Target, a bacterial VOC domain-containing protein: MIQSIVHIALVVKDYDEAITFYTEKLNFTVIEDTYQPEQDKRWVVISPPGSTGTTILLARASKSEQEPFIGNQAGGRVFLFLNTDDFWRDYQEMNAKGIEFVREPQEQSYGTVAVFKDLYGNLWDLLELKEDHPISKRMIVR

Starting design, a 91-residue minibinder: GFGNIDGMSDEEINEVANDLFETLYVNYKSDNPKIRKVAQALMILIVRVQKLKGEEKKALAKKYFELVERAQKQFEKGEVTDEMEKEVLSQ

In silico complex, binder last:
Amino acid sequence: MIQSIVHIALVVKDYDEAITFYTEKLNFTVIEDTYQPEQDKRWVVISPPGSTGTTILLARASKSEQEPFIGNQAGGRVFLFLNTDDFWRDYQEMNAKGIEFVREPQEQSYGTVAVFKDLYGNLWDLLELKEDHPISKRMIVR
Amino acid sequence: GFGNIDGMSDEEINEVANDLFETLYVNYKSDNPKIRKVAQALMILIVRVQKLKGEEKKALAKKYFELVERAQKQFEKGEVTDEMEKEVLSQ
Repeated sequence: MIQSIVHIALVVKDYDEAITFYTEKLNFTVIEDTYQPEQDKRWVVISPPGSTGTTILLARASKSEQEPFIGNQAGGRVFLFLNTDDFWRDYQEMNAKGIEFVREPQEQSYGTVAVFKDLYGNLWDLLELKEDHPISKRMIVR
Repeated sequence: GFGNIDGMSDEEINEVANDLFETLYVNYKSDNPKIRKVAQALMILIVRVQKLKGEEKKALAKKYFELVERAQKQFEKGEVTDEMEKEVLSQ
């Protein structure tokens, strides 16, 4: 049996402001952006640069029950963990582009990590895992 | 060393910051754990300069670029003093 998670939903206020943030500040790419007339919504999929794995589906909040989750999808914990091949290159660029880091870089046993906020306040790790980490071994291209 | 920061643009200050960062990155990879620690802390200080604009950027650049230069001289000798470490980590 082979399965994978293809999308993680990110609740947004507006598709275009989220696209702008993730593409301009984080160099993400738009994989798909398709209008769905039956629901009057867009199917927007974004991906980290160079990734062939899990993508993010932008889900516009359309009901009052969804609005409190904008910027708070993990209850104040880190929501998503962005692995990079060069932590300090990305840390410098993200800071120069005005991304808010709420925790400065730390060396941990598993790698280098800092915590940043997206445009809504969701917390993300920026991390560079060590090459011998179990997750790093899964990402090696054969 | 950096006596003309007041005459520099934000872009010119960032170019100096990038040059310093590249040299610090060599020491960030040092076999000496104390040098690695101090180099990393200095790299964070350089990024704080890069985030700022205008007069605040110039003020911080004057302070941190000199600190980096002093630390780099110690790194060239394969060492870093306790006094340097305390000064850097207190920033």

The site centres on a target helix bearing Trp88, Arg89, Tyr91, Gln92 and Asn95. Nearby loops supply Asp86, Glu104 and Pro105, and a strand supplies Glu107. In the starting design, binder helices 1 and 2 surround the indole ring of target Trp88 with Phe21, Tyr25, Tyr28, Gln40, Met43 and Ile44. Every structure and binding effect described here is predicted by computation, not measured. Each candidate is built from, and compared with, the baseline, meaning the best design so far. All mutations are in the binder.

The first candidate, K73E, scores about level with the starting design. Position 73 lies in binder helix 3, where neither lysine nor glutamate keeps a contact with the target, which probably explains why reversing the charge matters so little. The starting design remains the baseline.

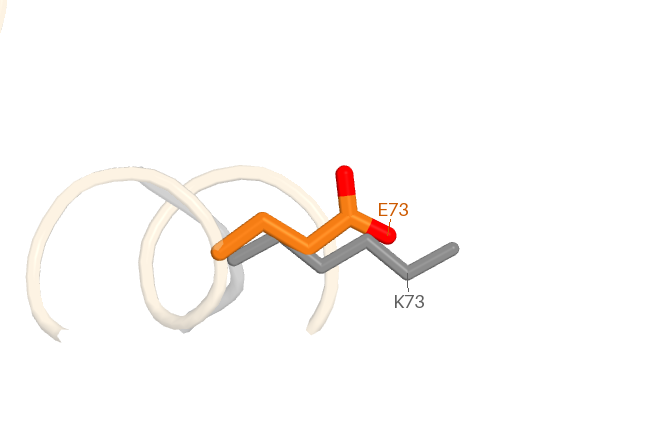
K73E has no target residue near enough to draw; close-ups show the old side chain in gray, the new one in orange and any target residues in blue. Throughout, dashed lines are the polar contacts of just the one model drawn; only those that persist from model to model count as bonds in the text.

Q50S with K51G scores far below the baseline and is dropped. In binder helix 2, Gln50 hydrogen-bonds to target Gln92 and Lys51 rests against target Asn95, whereas the candidate cannot be placed reliably on the target. Serine may be too short to reach, and glycine both removes a side chain and tends to destabilize helices. Either could be responsible.

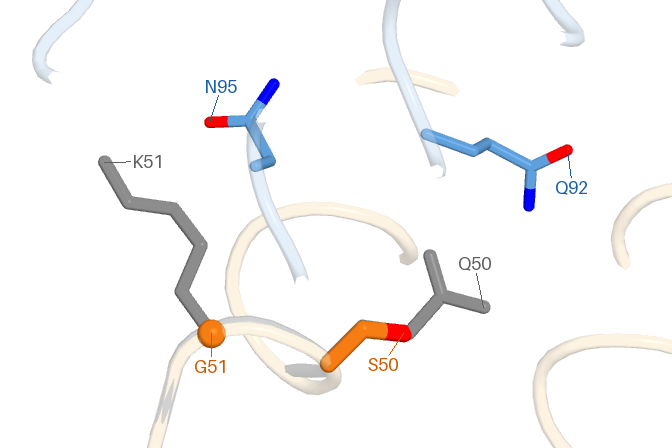
Q50S and K51G, overlaid on the baseline's pose, with target Gln92 and Asn95.

Pairing F21Q with R48K also scores far below the baseline. Binder Phe21, in helix 1, lies against target Trp88 and Gln92, while Arg48, in helix 2, forms a salt bridge with target Glu104. The mutated binder has no dependable pose. Since lysine preserves the charge, loss of the aromatic ring seems the likelier cause, but the two are not tested separately. Neither is kept.

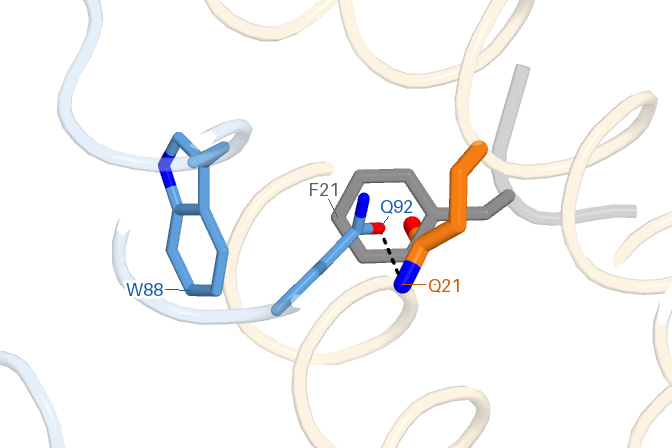
F21Q beside target Trp88 and Gln92.

The candidate carrying Y25R, Y28H and M84I scores above the baseline. In helix 1, Arg25 replaces a tyrosine that leaned on target Trp88 and forms a salt bridge with target Asp86. His28 stays against Trp88 but lacks the hydrogen bonds that Tyr28 made to it and to target Glu107. Position 84, in helix 4, has no lasting target contact before or after. Elsewhere, binder Gln40 gains a hydrogen bond to Glu107, and Val47 now touches target Gln92. Matching an acidic loop residue with arginine is a plausible benefit, although the gain belongs to the three mutations together. All three enter the new baseline.

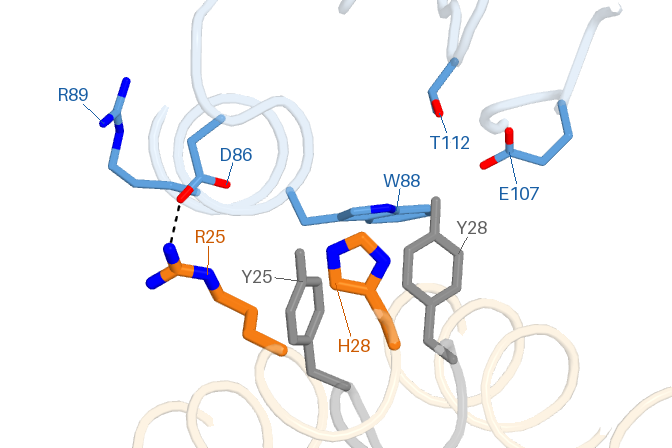
Y28H and Y25R among target Asp86, Trp88, Arg89, Glu107 and Thr112.

With N18S and F21K, the design scores far below this baseline and is set aside. These helix 1 mutations replace Asn18, which hydrogen-bonds to target Gln92, and the Phe21 ring, which covers Gln92 and Trp88. No trustworthy arrangement of the complex emerges. Both polar replacements of Phe21 thus accompany large losses, suggesting a need for a hydrophobic side chain, though each comes with another mutation.

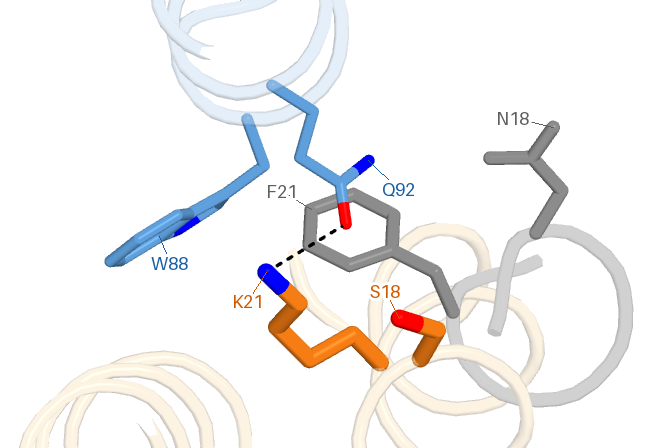
F21K and N18S with target Trp88 and Gln92.

Q40R alone scores about the same as the baseline. Either side chain at this helix 2 position lies against target Trp88 and Glu107, and arginine turns the hydrogen bond with Glu107 into a salt bridge. Trading one favorable polar interaction for another may bring little net gain. Gln40 stays in the baseline.

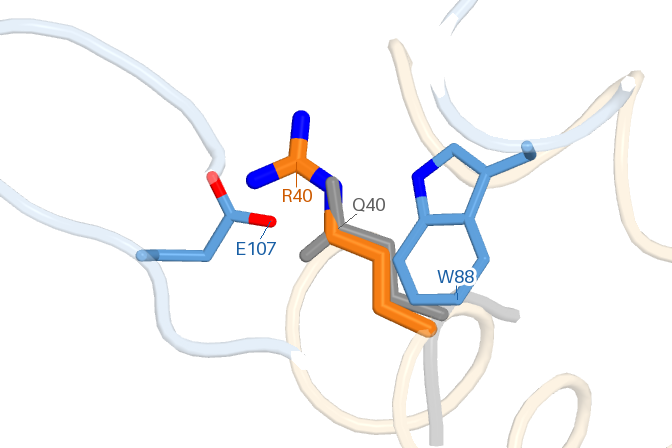
Q40R next to target Trp88 and Glu107.

I84L leaves the score essentially unchanged and is not adopted. It exchanges hydrophobic side chains of equal size in binder helix 4, and neither consistently reaches the target.

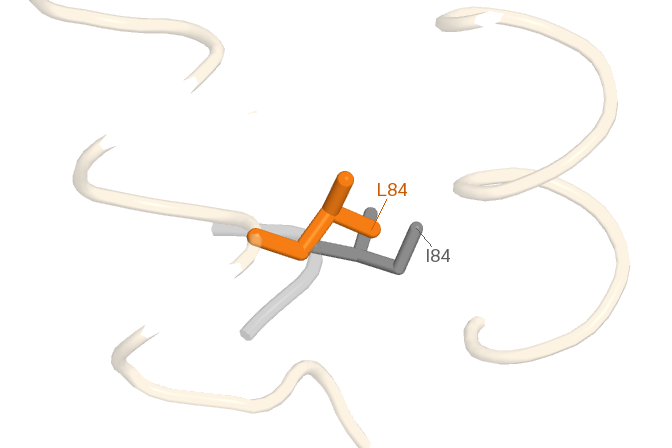
I84L, with no target residue close enough to show.

The Q72E candidate scores on a par with the baseline, which stands. The mutation adds a negative charge to binder helix 3 with little change of shape, and neither residue engages the target steadily.

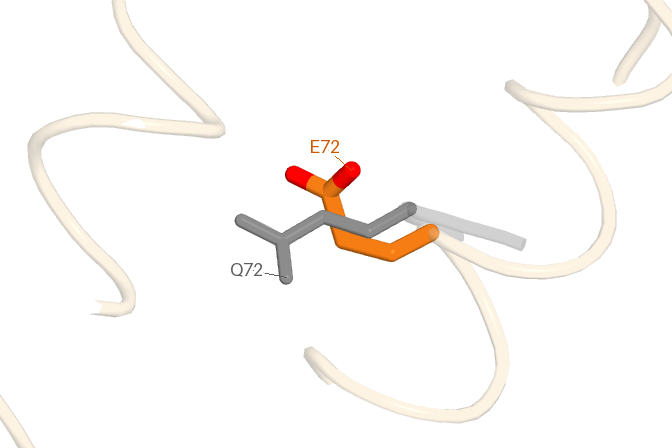
Q72E, with no target residue within drawing range.

Together, H28F, M43L and R48H score far below the baseline and are discarded. Binder Phe28 and Leu43 still meet target Trp88, Leu43 also reaches target Gln92, and binder Lys29 gains a salt bridge to target Glu128. However, His48 only grazes target Glu104, where Arg48 formed a salt bridge. Binder Ile44 loses its packing against Glu104 too, as does Gln40 against target Glu107. Histidine is shorter than arginine and mostly uncharged at neutral pH, so a poorer hold on these glutamates may outweigh the new contacts, though the other mutations could contribute.

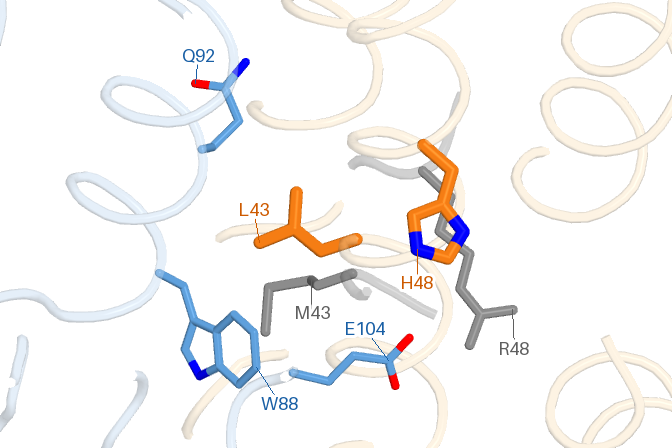
M43L and R48H with target Trp88, Gln92 and Glu104.

The single mutation K51E scores far below the baseline, so lysine is retained. Glu51 still rests on target Asn95, but further along helix 2, binder Gln40 loses its hydrogen bond and packing with target Glu107. The local contact does not explain the drop. One possibility is that reversing the charge is unfavorable near a site with several acidic residues.

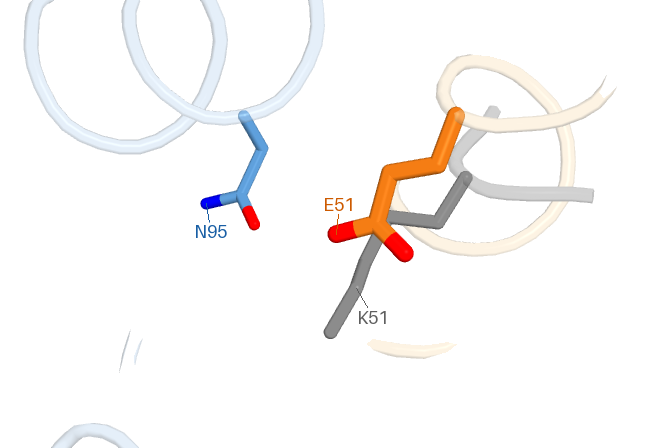
K51E beside target Asn95.

Combining M43F and V47L gives a score far below the baseline, and neither is carried forward. In binder helix 2, Met43 presses on target Trp88 and Val47 fits against target Tyr91, Gln92 and Asn95. The candidate's position on the target is uncertain. Both replacements remain hydrophobic, so shape is the likely problem: a rigid ring replaces a flexible chain, and leucine needs more room than valine.

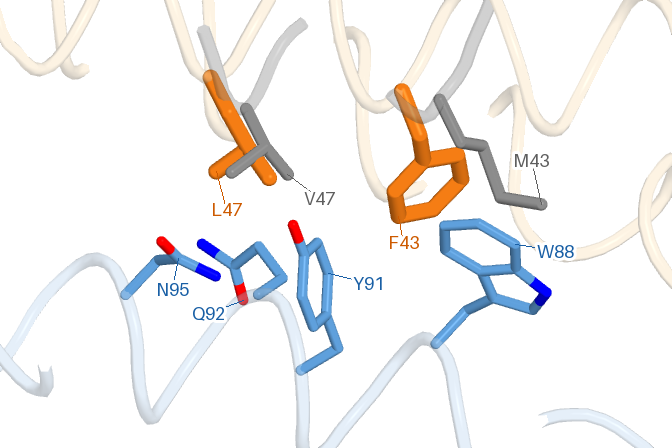
V47L and M43F with target Trp88, Tyr91, Gln92 and Asn95.

A candidate with R25Y, M43H and Q50K likewise scores far below the baseline and is dropped. It replaces the binder's salt-bridge partner for target Asp86, a nonpolar neighbor of target Trp88 and a hydrogen-bond partner for target Gln92, and it yields no reliable pose. The starting design docks with Tyr25, which casts more suspicion on the polar ring at 43 or the new charge at 50.

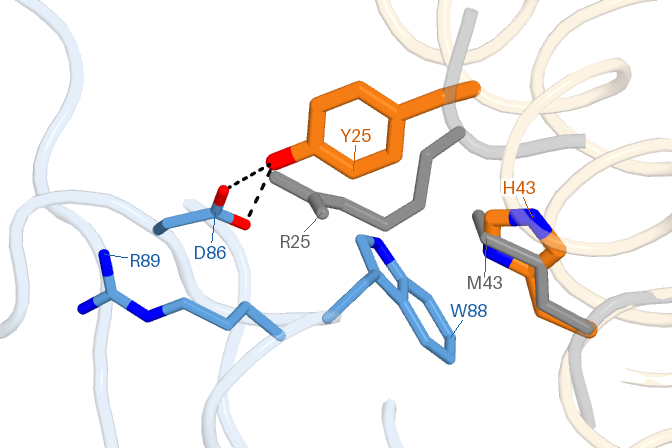
R25Y and M43H near target Asp86, Trp88 and Arg89.

Q72I scores above the baseline. Neither glutamine nor isoleucine at this helix 3 position holds a contact with the target, so the interface offers no explanation. A hydrophobic side chain might help the binder's own packing in a way that glutamate does not, but that is conjecture. Ile72 joins the baseline.

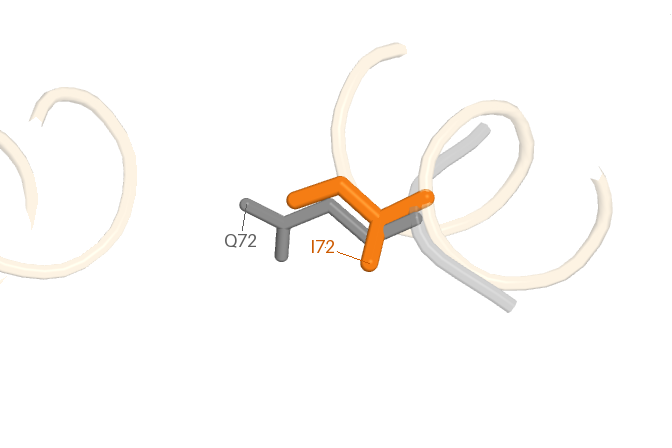
Q72I, with no target residue near enough to appear.

Adding N14D and Q40R produces a candidate that scores above the updated baseline. Position 14, in helix 1, makes no persistent target contact as either residue. In this baseline, binder Gln40 touches target Trp88 and Glu107 without the earlier hydrogen bond, and Arg40 keeps that packing while adding a salt bridge to Glu107. Because Q40R alone made no clear difference earlier, the gain could come from Asp14, from arginine in its new background, or from both. Both are carried forward.

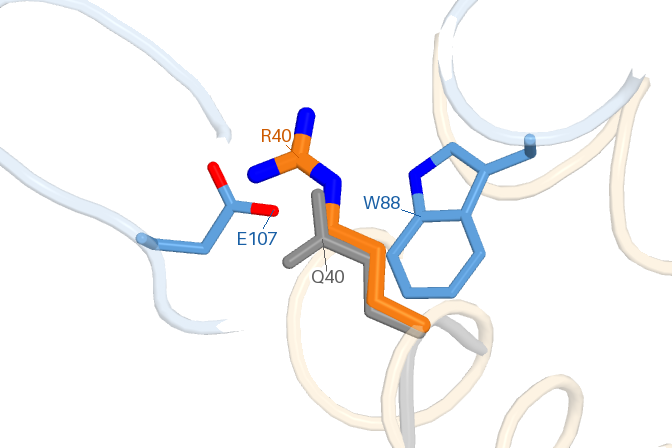
Q40R with target Trp88 and Glu107.

R40K with I44W scores far below the baseline and is not kept. In helix 2, binder Arg40 pairs with target Glu107, and Ile44 nestles among target Trp88, Glu104 and Pro105. The candidate has no well-defined binding mode. Lysine keeps the positive charge, so crowding by the much larger tryptophan is the more natural explanation, although lysine's shorter reach may also matter.

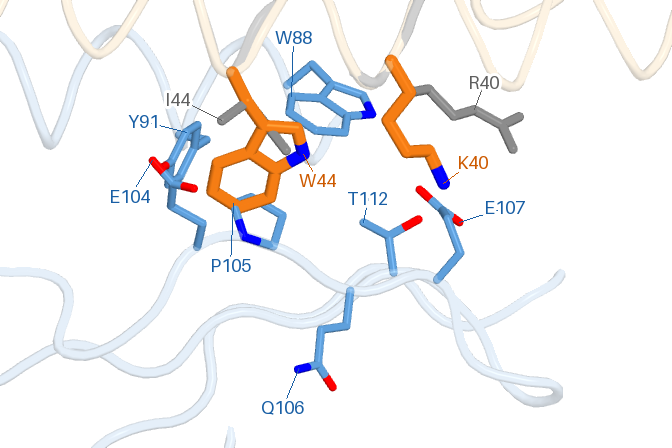
I44W and R40K, overlaid on the baseline's pose, with target residues including Trp88, Glu104, Pro105 and Glu107.

The I35S and R40F candidate scores below the baseline, which stays in place. Position 35, in helix 2, has no regular target contact in either form. Phe40 spreads across target Trp88, Pro105, Gln106, Glu107 and Thr112 but cannot form a salt bridge. Binder His28 gains a hydrogen bond to Glu107, yet both it and Arg25 come away from Trp88, and binder Asn18 loses its hydrogen bond to target Gln92. Broader packing at position 40 apparently does not repay these losses, though Ser35 could also affect the fold.

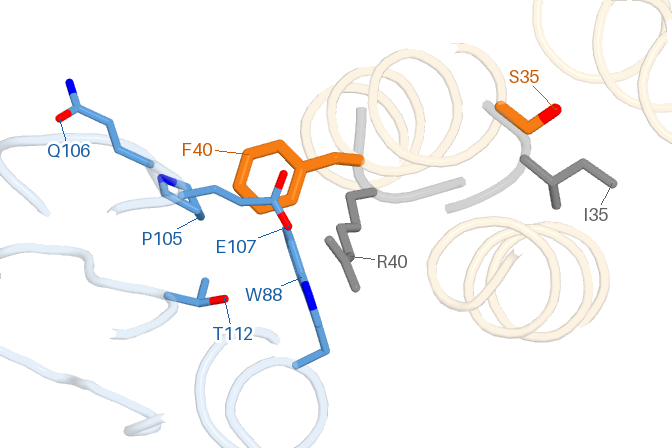
R40F and I35S with target Trp88, Pro105, Gln106, Glu107 and Thr112.

R40E plus R48G scores far below the baseline and is discarded. Binder Glu40 still touches target Trp88 and Glu107, but now sets one negative charge beside another. Gly48 has no side chain to pair with target Glu104. Lost salt bridges, added repulsion and a more flexible helix 2 could all contribute.

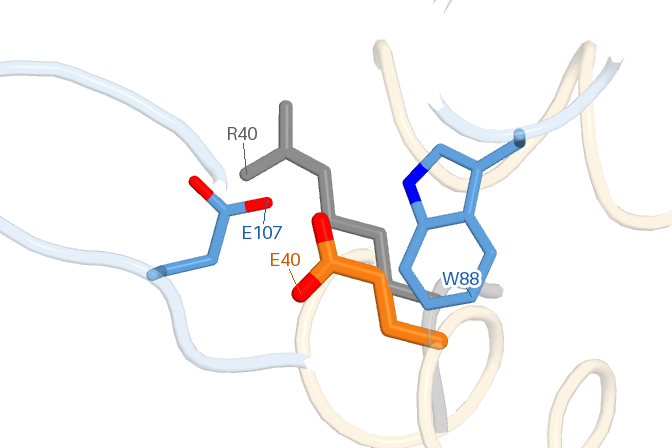
R40E beside target Trp88 and Glu107.

H28Y, a return to the starting residue, scores far below the baseline. Tyr28 still lies against target Trp88, but it now hydrogen-bonds to target Asp86, and the binder shifts on the site. Binder Lys29 gains a salt bridge to Asp86, while Arg25 and Arg40 lose their packing on Trp88 and Asn18 loses its hydrogen bond to target Gln92. The larger ring appears to favor a pose that suits the rest of this interface poorly. His28 is retained, and this single mutation shows that it is preferred to tyrosine in the present background.

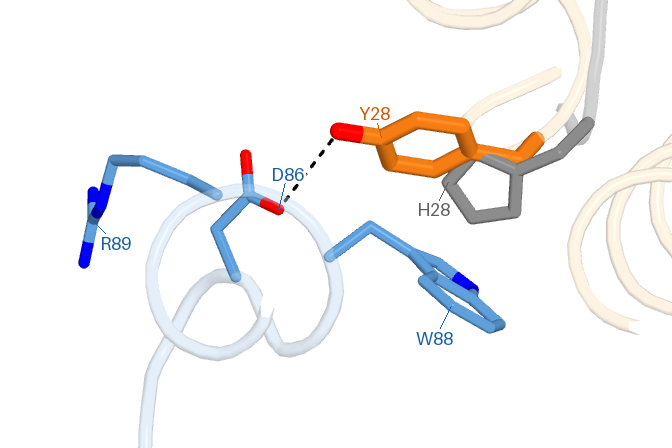
H28Y with target Asp86, Trp88 and Arg89.

The best design overall is the baseline established by N14D and Q40R. It carries N14D, Y25R, Y28H, Q40R, Q72I and M84I, scores far above the starting design, and has a confidently predicted interface.

Final sequence: GFGNIDGMSDEEIDEVANDLFETLRVNHKSDNPKIRKVARALMILIVRVQKLKGEEKKALAKKYFELVERAIKQFEKGEVTDEIEKEVLSQ

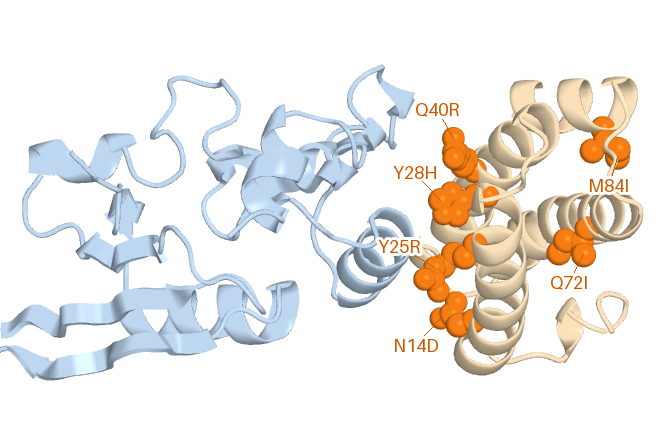
The final complex, with the target in pale blue, the binder in pale orange and side chains that differ from the start as orange spheres.

The predictions favor a binder that encloses target Trp88 with closely fitting side chains: aromatic Phe21, compact His28, flexible Met43 and branched Ile44, with small Val47 against target Tyr91, Gln92 and Asn95. Around this core, they favor long, positive side chains facing the target's acidic residues, with Arg25 at Asp86, Arg40 at Glu107 and Arg48 at Glu104. The neutral amides of binder Asn18 and Gln50 supply hydrogen bonds to target Gln92. Isoleucine is preferred at binder position 72, and lysine over glutamate at 51, although neither is a steady part of the final interface.

The predictions disfavor polar replacements at binder positions 21 and 43, extra bulk at 43, 44 and 47, glycine in helix 2, negative charge at 40 or 51, and loss of the positive charge at 48. Most of these preferences are inferred from combined mutations. The best-isolated changes to avoid are K51E and, once Arg25 and Arg40 are in place, H28Y.